# Side-chain substitutions in a minibinder against a DUF3024 family protein

The site on this bacterial DUF3024 family protein mixes aliphatic and aromatic side chains with charges of both signs. A binder must cover the nonpolar surface without stripping water from charged groups that it leaves unpaired. All structures and binding effects described here come from computation, not from experiment.

Target sequence: MPLSEFEIKKYEKAKAAFMAKRRPRPEIRSKLDLDCRLEERTMQLFEVRPQWDDPSVQQEISIAKAKYDSSEMHWKIYWMDSKQQWREYGPDKRATTIEEVFNIIDIDETGAFFG

Starting minibinder, 75 residues: QEPTLEWRPRDRRGRFYVARADPAEVEVRPAPENVELSPPVRRFPGRVERVSNTELKVAFYERLEAALRELIARQ

A model of the two together, with the target as the first chain:
Amino acid sequence: MPLSEFEIKKYEKAKAAFMAKRRPRPEIRSKLDLDCRLEERTMQLFEVRPQWDDPSVQQEISIAKAKYDSSEMHWKIYWMDSKQQWREYGPDKRATTIEEVFNIIDIDETGAFFG
Amino acid sequence: QEPTLEWRPRDRRGRFYVARADPAEVEVRPAPENVELSPPVRRFPGRVERVSNTELKVAFYERLEAALRELIARQ
Repeated sequence: MPLSEFEIKKYEKAKAAFMAKRRPRPEIRSKLDLDCRLEERTMQLFEVRPQWDDPSVQQEISIAKAKYDSSEMHWKIYWMDSKQQWREYGPDKRATTIEEVFNIIDIDETGAFFG
Repeated sequence: QEPTLEWRPRDRRGRFYVARADPAEVEVRPAPENVELSPPVRRFPGRVERVSNTELKVAFYERLEAALRELIARQ
């Protein structure tokens, strides 16, 4: 289910605003960075850190995932628990737009995303 | 009860480890091969300003990784 050019531009604008606020200072990014990608209708937010035993490899540490459910017409947001399972983030925290997804993650009411 | 930070790193040979830390000490041990990787527990001791939270997380990762390297070197 491909995204329209309009939907992609909305995502890019929302990501830019979120990253302006949440991305680490430039001098720390070689140790821990923050990044986000959108593939079809699934957004993933993750930290980036050099692999401990091979610094030439960048590892991704999952923080959040958001998947648009077309039948329910809203984004479902998930967090990664300590057992490597995606858990739905508060069913009462429904988002109809990608901007709302980023806002919910940024607010981080429970500390599930950033602590 | 203060949260324990837990991280399950994997080396490039595919072996899993369990790394745990609290404010007093760090423990790293090999994990069973069928244990899935998990990220560190995301909470850190005390409430920290957002800017300083990233630096504390880096320090935590560096401390755990140093302990992991020491464990492997002794094998």

Substitutions always refer to the binder. Each trial is compared with the working design, the best so far, which is initially the starting sequence.

## Trial 1: R10Y+R12E+E65R

Loop residues Arg10 and Arg12 and helical Glu65 have no assignable partners, because the starting design lacks a reliable pose. The variant is a poorer predicted binder and is dropped. Its placement is also uncertain, so contacts offer no explanation.

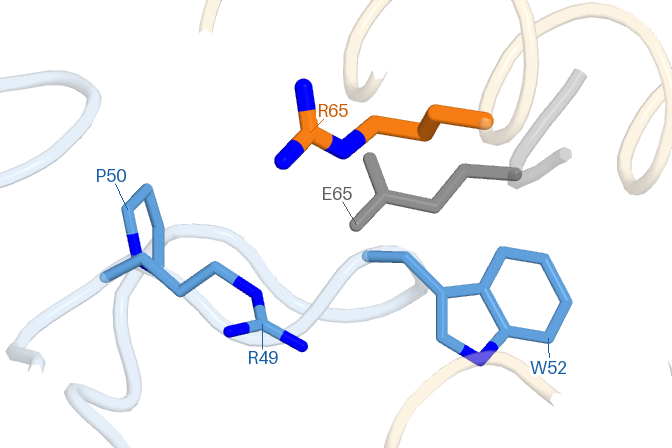
E65R near target Arg49, Pro50 and Trp52, with the old side chain gray, the new one orange and target residues blue. Each close-up shows one of several predicted models, with close polar atoms joined by dashes; the discussion ignores those that don't recur across predictions.

## Trial 2: L37A+E65R+I72L

Loop residue Leu37 shrinks, while Glu65 reverses charge and Ile72 changes branching in the helix; none has known contacts. The combination is predicted to destabilize the complex, and the pose remains unresolved.

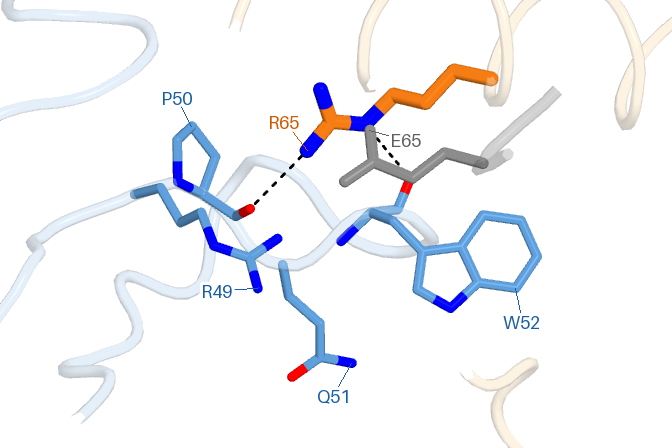
E65R near target Arg49, Pro50, Gln51 and Trp52.

## Trial 3: K57R+Y61M+L68Y

Lys57, Tyr61 and Leu68 lie along the helix, their partners undefined. Replacing them gives a poorer predicted binder, with no dependable geometry to interpret.

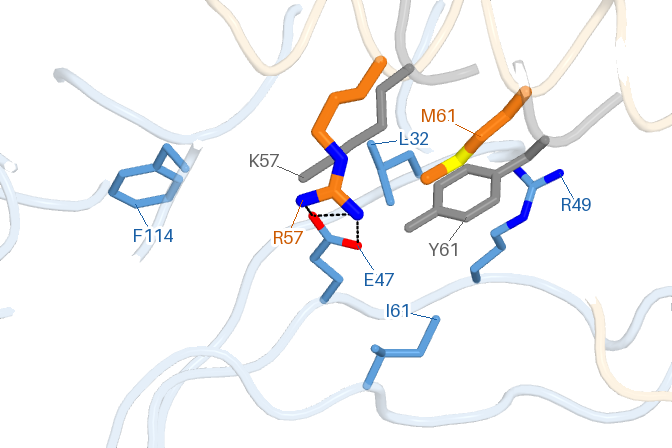
K57R and Y61M near target Leu32, Glu47, Arg49 and Ile61.

## Trial 4: R12Y+E65M

Arg12 and Glu65, still unplaced against the target, both lose their charge. The pair is predicted to destabilize the complex, which again has no settled arrangement.

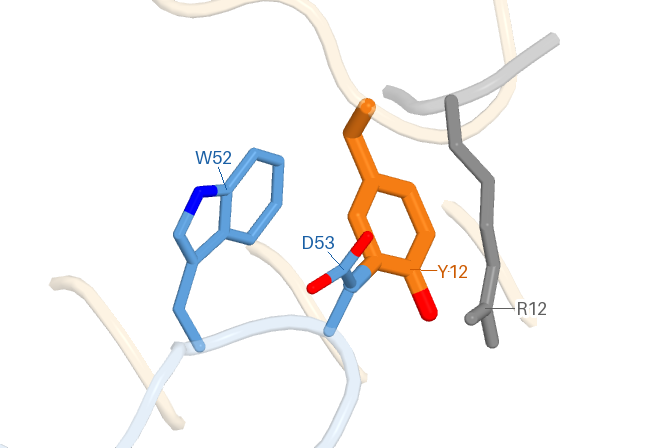
R12Y near target Trp52 and Asp53, with the models superimposed.

## Trial 5: E36F+E65D+L68F

Phenylalanine replaces loop residue Glu36 and helical Leu68, and Glu65 shortens; none has an established partner. This too is a poorer predicted binder without a trustworthy pose, so the starting sequence stays.

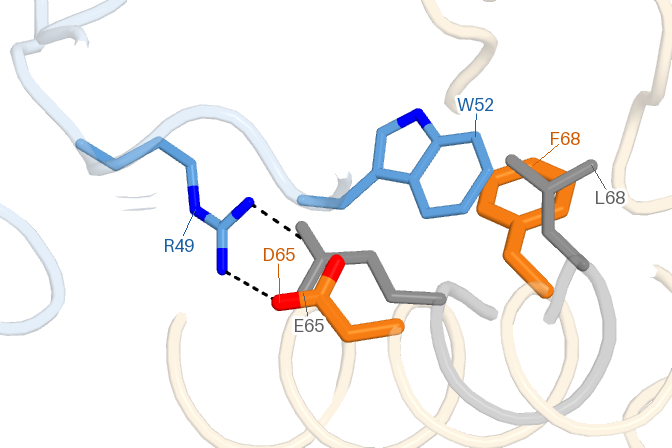
E65D and L68F near target Arg49 and Trp52.

## Trial 6: E55D

Helical Glu55, with no defined contact, loses one methylene but keeps its charge. The substitution is predicted to stabilize the complex and enters the working design. A credible pose emerges, with Asp55 forming a salt bridge to target Arg25. The shorter side chain may hold its carboxylate in place with less loss of flexibility.

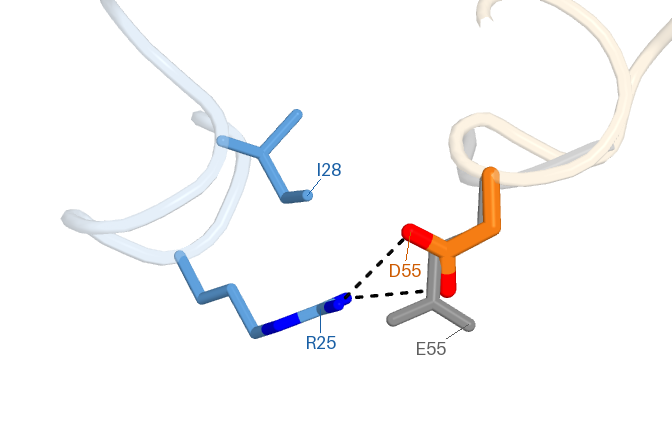
E55D near target Arg25 and Ile28.

## Trial 7: V51Y+S52I+Y61D

In the helix, Val51 grazes target Phe114, Ser52 rests on target Gly115, and Tyr61 lies against target Arg49 and Ile61. The variant is a much poorer predicted binder and is discarded. No reliable pose survives. Losing the aromatic ring may matter, as may the added bulk at 51 and 52.

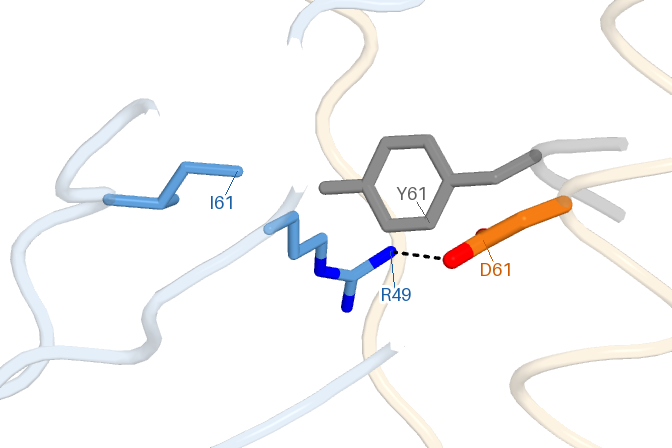
Y61D near target Arg49 and Ile61.

## Trial 8: R12Y+P39Q+K57Y

Arg12 packs against target Asp53 and Asp54, hydrogen-bonding to the first through its backbone and ion-pairing with the second. Pro39 brushes target Ile61 and Gln84, while Lys57 contacts target Leu32 and forms a salt bridge with target Glu47. The set is predicted to destabilize the complex severely. The pose becomes uncertain, plausibly because neither tyrosine can supply the lost positive charge.

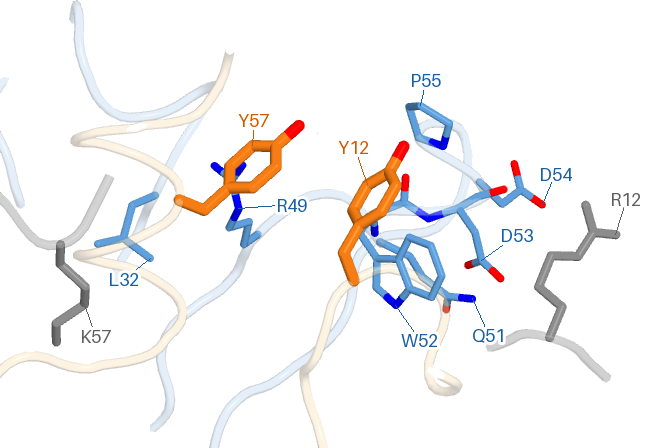
R12Y and K57Y near target Leu32, Arg49, Asp53 and Asp54, with the models superimposed.

## Trial 9: V51P+E65S+R69E

Val51 lightly contacts target Phe114. Glu65 pairs with target Arg49 and leans on target Trp52, whose backbone accepts a hydrogen bond from binder Arg69. A poorer predicted binder results, without a dependable pose. Serine cannot keep the salt bridge, glutamate cannot donate the hydrogen bond, and proline may disturb the helix.

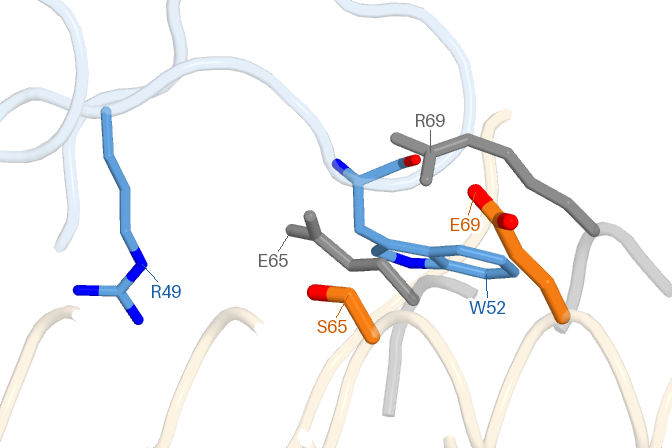
E65S and R69E near target Arg49 and Trp52.

## Trial 10: L37P+R43L+R69M

Leu37 skims target Gln84, strand residue Arg43 has no persistent partner, and Arg69 bonds to the backbone of target Trp52. This variant is a better predicted binder and becomes the working design. Met69 packs against target Trp52 and Asp53, and binder Arg50 gains contact with target Phe113. Pro37 still skims the same glutamine, and Leu43 makes no lasting contact. Packing may offset the lost hydrogen bond, but no substitution can be credited alone.

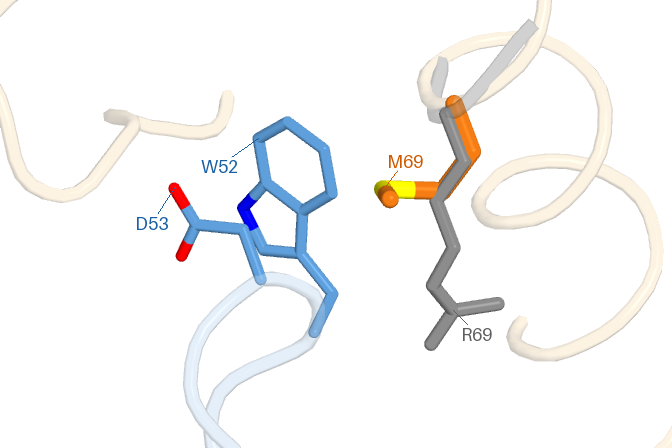
R69M near target Trp52 and Asp53.

## Trial 11: R50Y+D55M+Y61V

Arg50 bonds to the backbone of target Ser62 and touches target Phe113. Asp55 pairs with target Arg25, and Tyr61 rests on target Arg49. Together the changes are predicted to destabilize the complex greatly and are rejected. The pose is no longer reliable, perhaps because a salt bridge and an aromatic face disappear together.

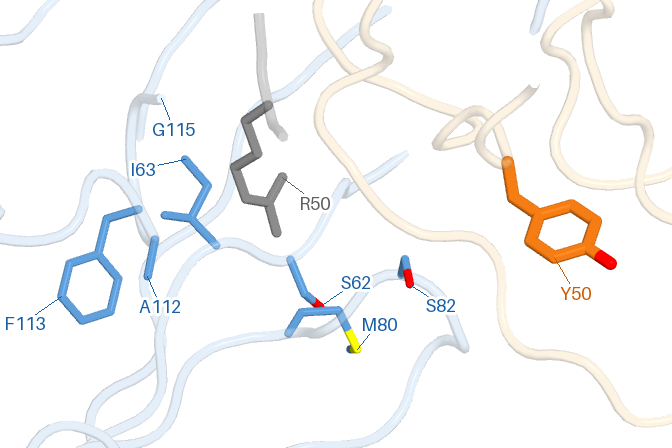
R50Y near target Ser62, Ile63, Met80 and Phe113, with the models superimposed.

## Trial 12: V51E+L64I

Val51 has only marginal contact with target Phe114, and helical Leu64 has no regular partner. The pair is predicted to stabilize the complex and is carried forward. Glu51 packs against target Arg25, where an acid may be electrostatically welcome, while Ile64 stays unengaged. Binder Pro40 gains target Ile61, and binder Arg42 pairs with target Glu47. Binder Arg50 exchanges its previous partners for the backbone of target Lys21, and binder Ser52 leaves target Gly115.

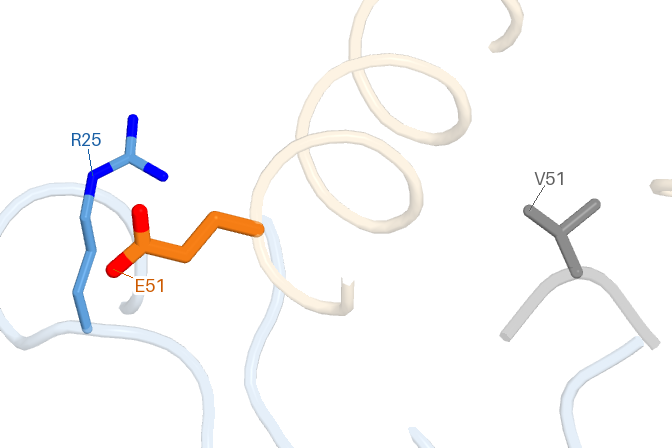
V51E near target Arg25, with the models superimposed.

## Trial 13: E62D+L68I+I72G

Glu62 forms a salt bridge with target Lys31, while Leu68 and Ile72 pack on target Trp52. The result is a far poorer predicted binder and is set aside. Asp62 switches to target Arg49, Ile68 keeps the tryptophan contact, and Gly72 loses it. Binder Arg10 loses its backbone bond to that tryptophan, and binder Arg42 trades target Glu47 for the backbone of target Ala112. Reduced cover of the indole and glycine's weak helix preference may contribute.

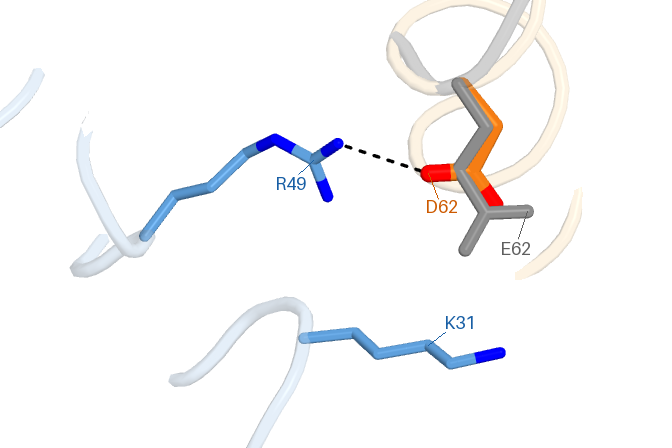
E62D near target Lys31 and Arg49.

## Trial 14: P40S+N53R+M69R

Strand residue Pro40 sits on target Ile61, helical Asn53 bonds to the backbone of target Phe114, and Met69 contacts target Trp52 and Asp53. This better predicted binder becomes the working design. The pose shifts: Ser40 meets target Met80, Arg53 bonds to the backbone of target Gly115, and the restored Arg69 both packs on target Trp52 and bonds to its backbone. Binder Trp7 moves from that tryptophan to target Ile61. The gain may reflect the whole rearrangement.

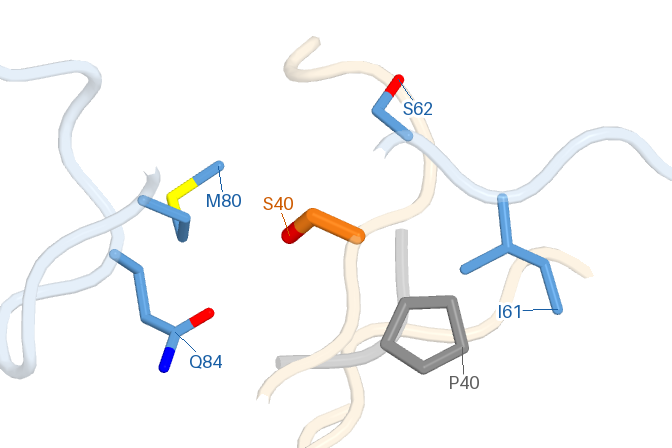
P40S near target Ile61, Ser62, Met80 and Gln84, with the models superimposed.

## Trial 15: L43H

Leu43 now lies in glancing contact with target Phe114 and Gly115. Histidine here is predicted to destabilize the complex sharply and is not kept. It finds no steady partner and the pose moves, so that binder Pro39 loses its backbone bonds to target Ser62 and binder Ser40 leaves target Met80. The leucine's slight contacts hardly explain so large an effect; histidine may unsettle the strand's placement.

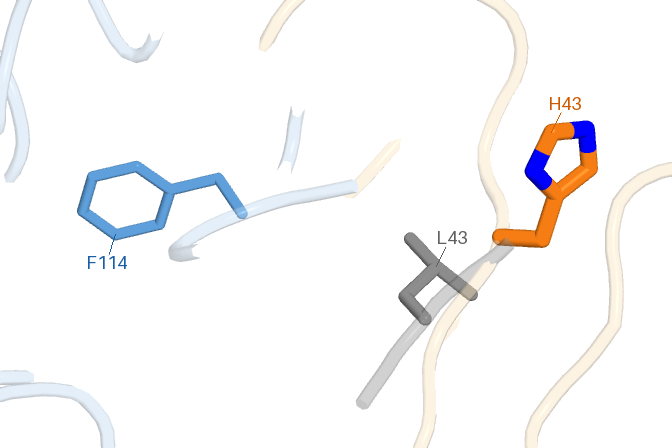
L43H near target Phe114.

## Trial 16: T54D

Helical Thr54 packs against target Pro24 and Ile28. Aspartate makes a poorer predicted binder and is dropped. Asp54 touches target Pro24 and Leu32, while binder Val58 loses target Ile28 and binder Tyr61 loses target Leu32. A carboxylate is probably costly to bury against this nonpolar patch.

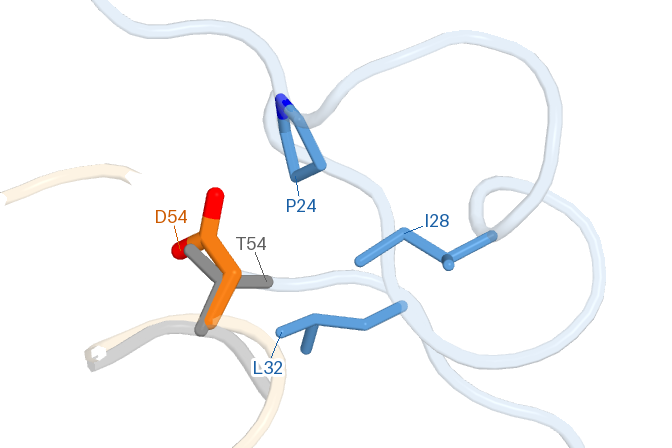
T54D near target Pro24, Ile28 and Leu32.

## The resulting design

The overall best comes from trial 14 and differs from the start by L37P+P40S+R43L+V51E+N53R+E55D+L64I. It is a far better predicted binder, with a confidently modelled interface.

Final sequence: QEPTLEWRPRDRRGRFYVARADPAEVEVRPAPENVEPSPSVRLFPGRVERESRTDLKVAFYERIEAALRELIARQ

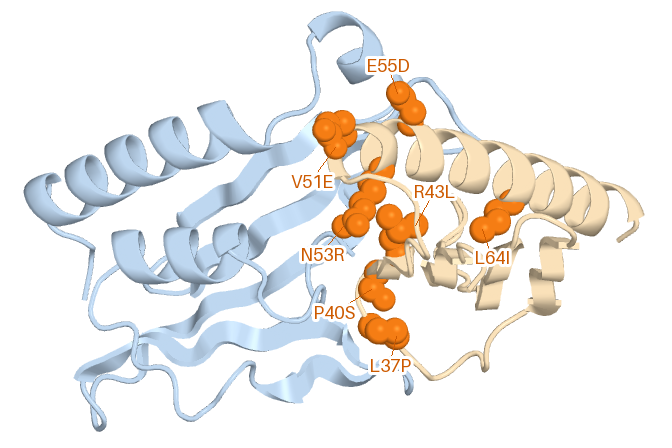
The whole complex, with the target pale blue, the binder pale orange and side chains that differ from the start as orange spheres.

## What the target wants from a binder

The predictions favor a helix that matches charges around a nonpolar center. Binder Asp55, Lys57, Glu62 and Glu65 pair with target Arg25, Glu47, Lys31 and Arg49, respectively. Among them, binder Thr54, Val58 and aromatic Tyr61 together cover target Pro24, Ile28, Leu32 and Ile61. Hydrophobic binder Leu68 and Ile72 join Arg69 around target Trp52.

Backbone hydrogen bonds extend the interface, from binder Arg10 and Arg12 to target Gln51, Trp52 and Asp53, and from binder Pro39 to target Ser62. Binder strand residues Ser40, Val41 and Arg42 pack on target Met80, Ile61 and Trp79.

Single substitutions give the clearest guidance, favoring aspartate over glutamate at binder position 55, leucine over histidine at 43, and threonine over aspartate at 54. On the weaker evidence of combined changes, the predictions also advise against removing the paired charges, the ring at 61 or the hydrophobic side chain at 72.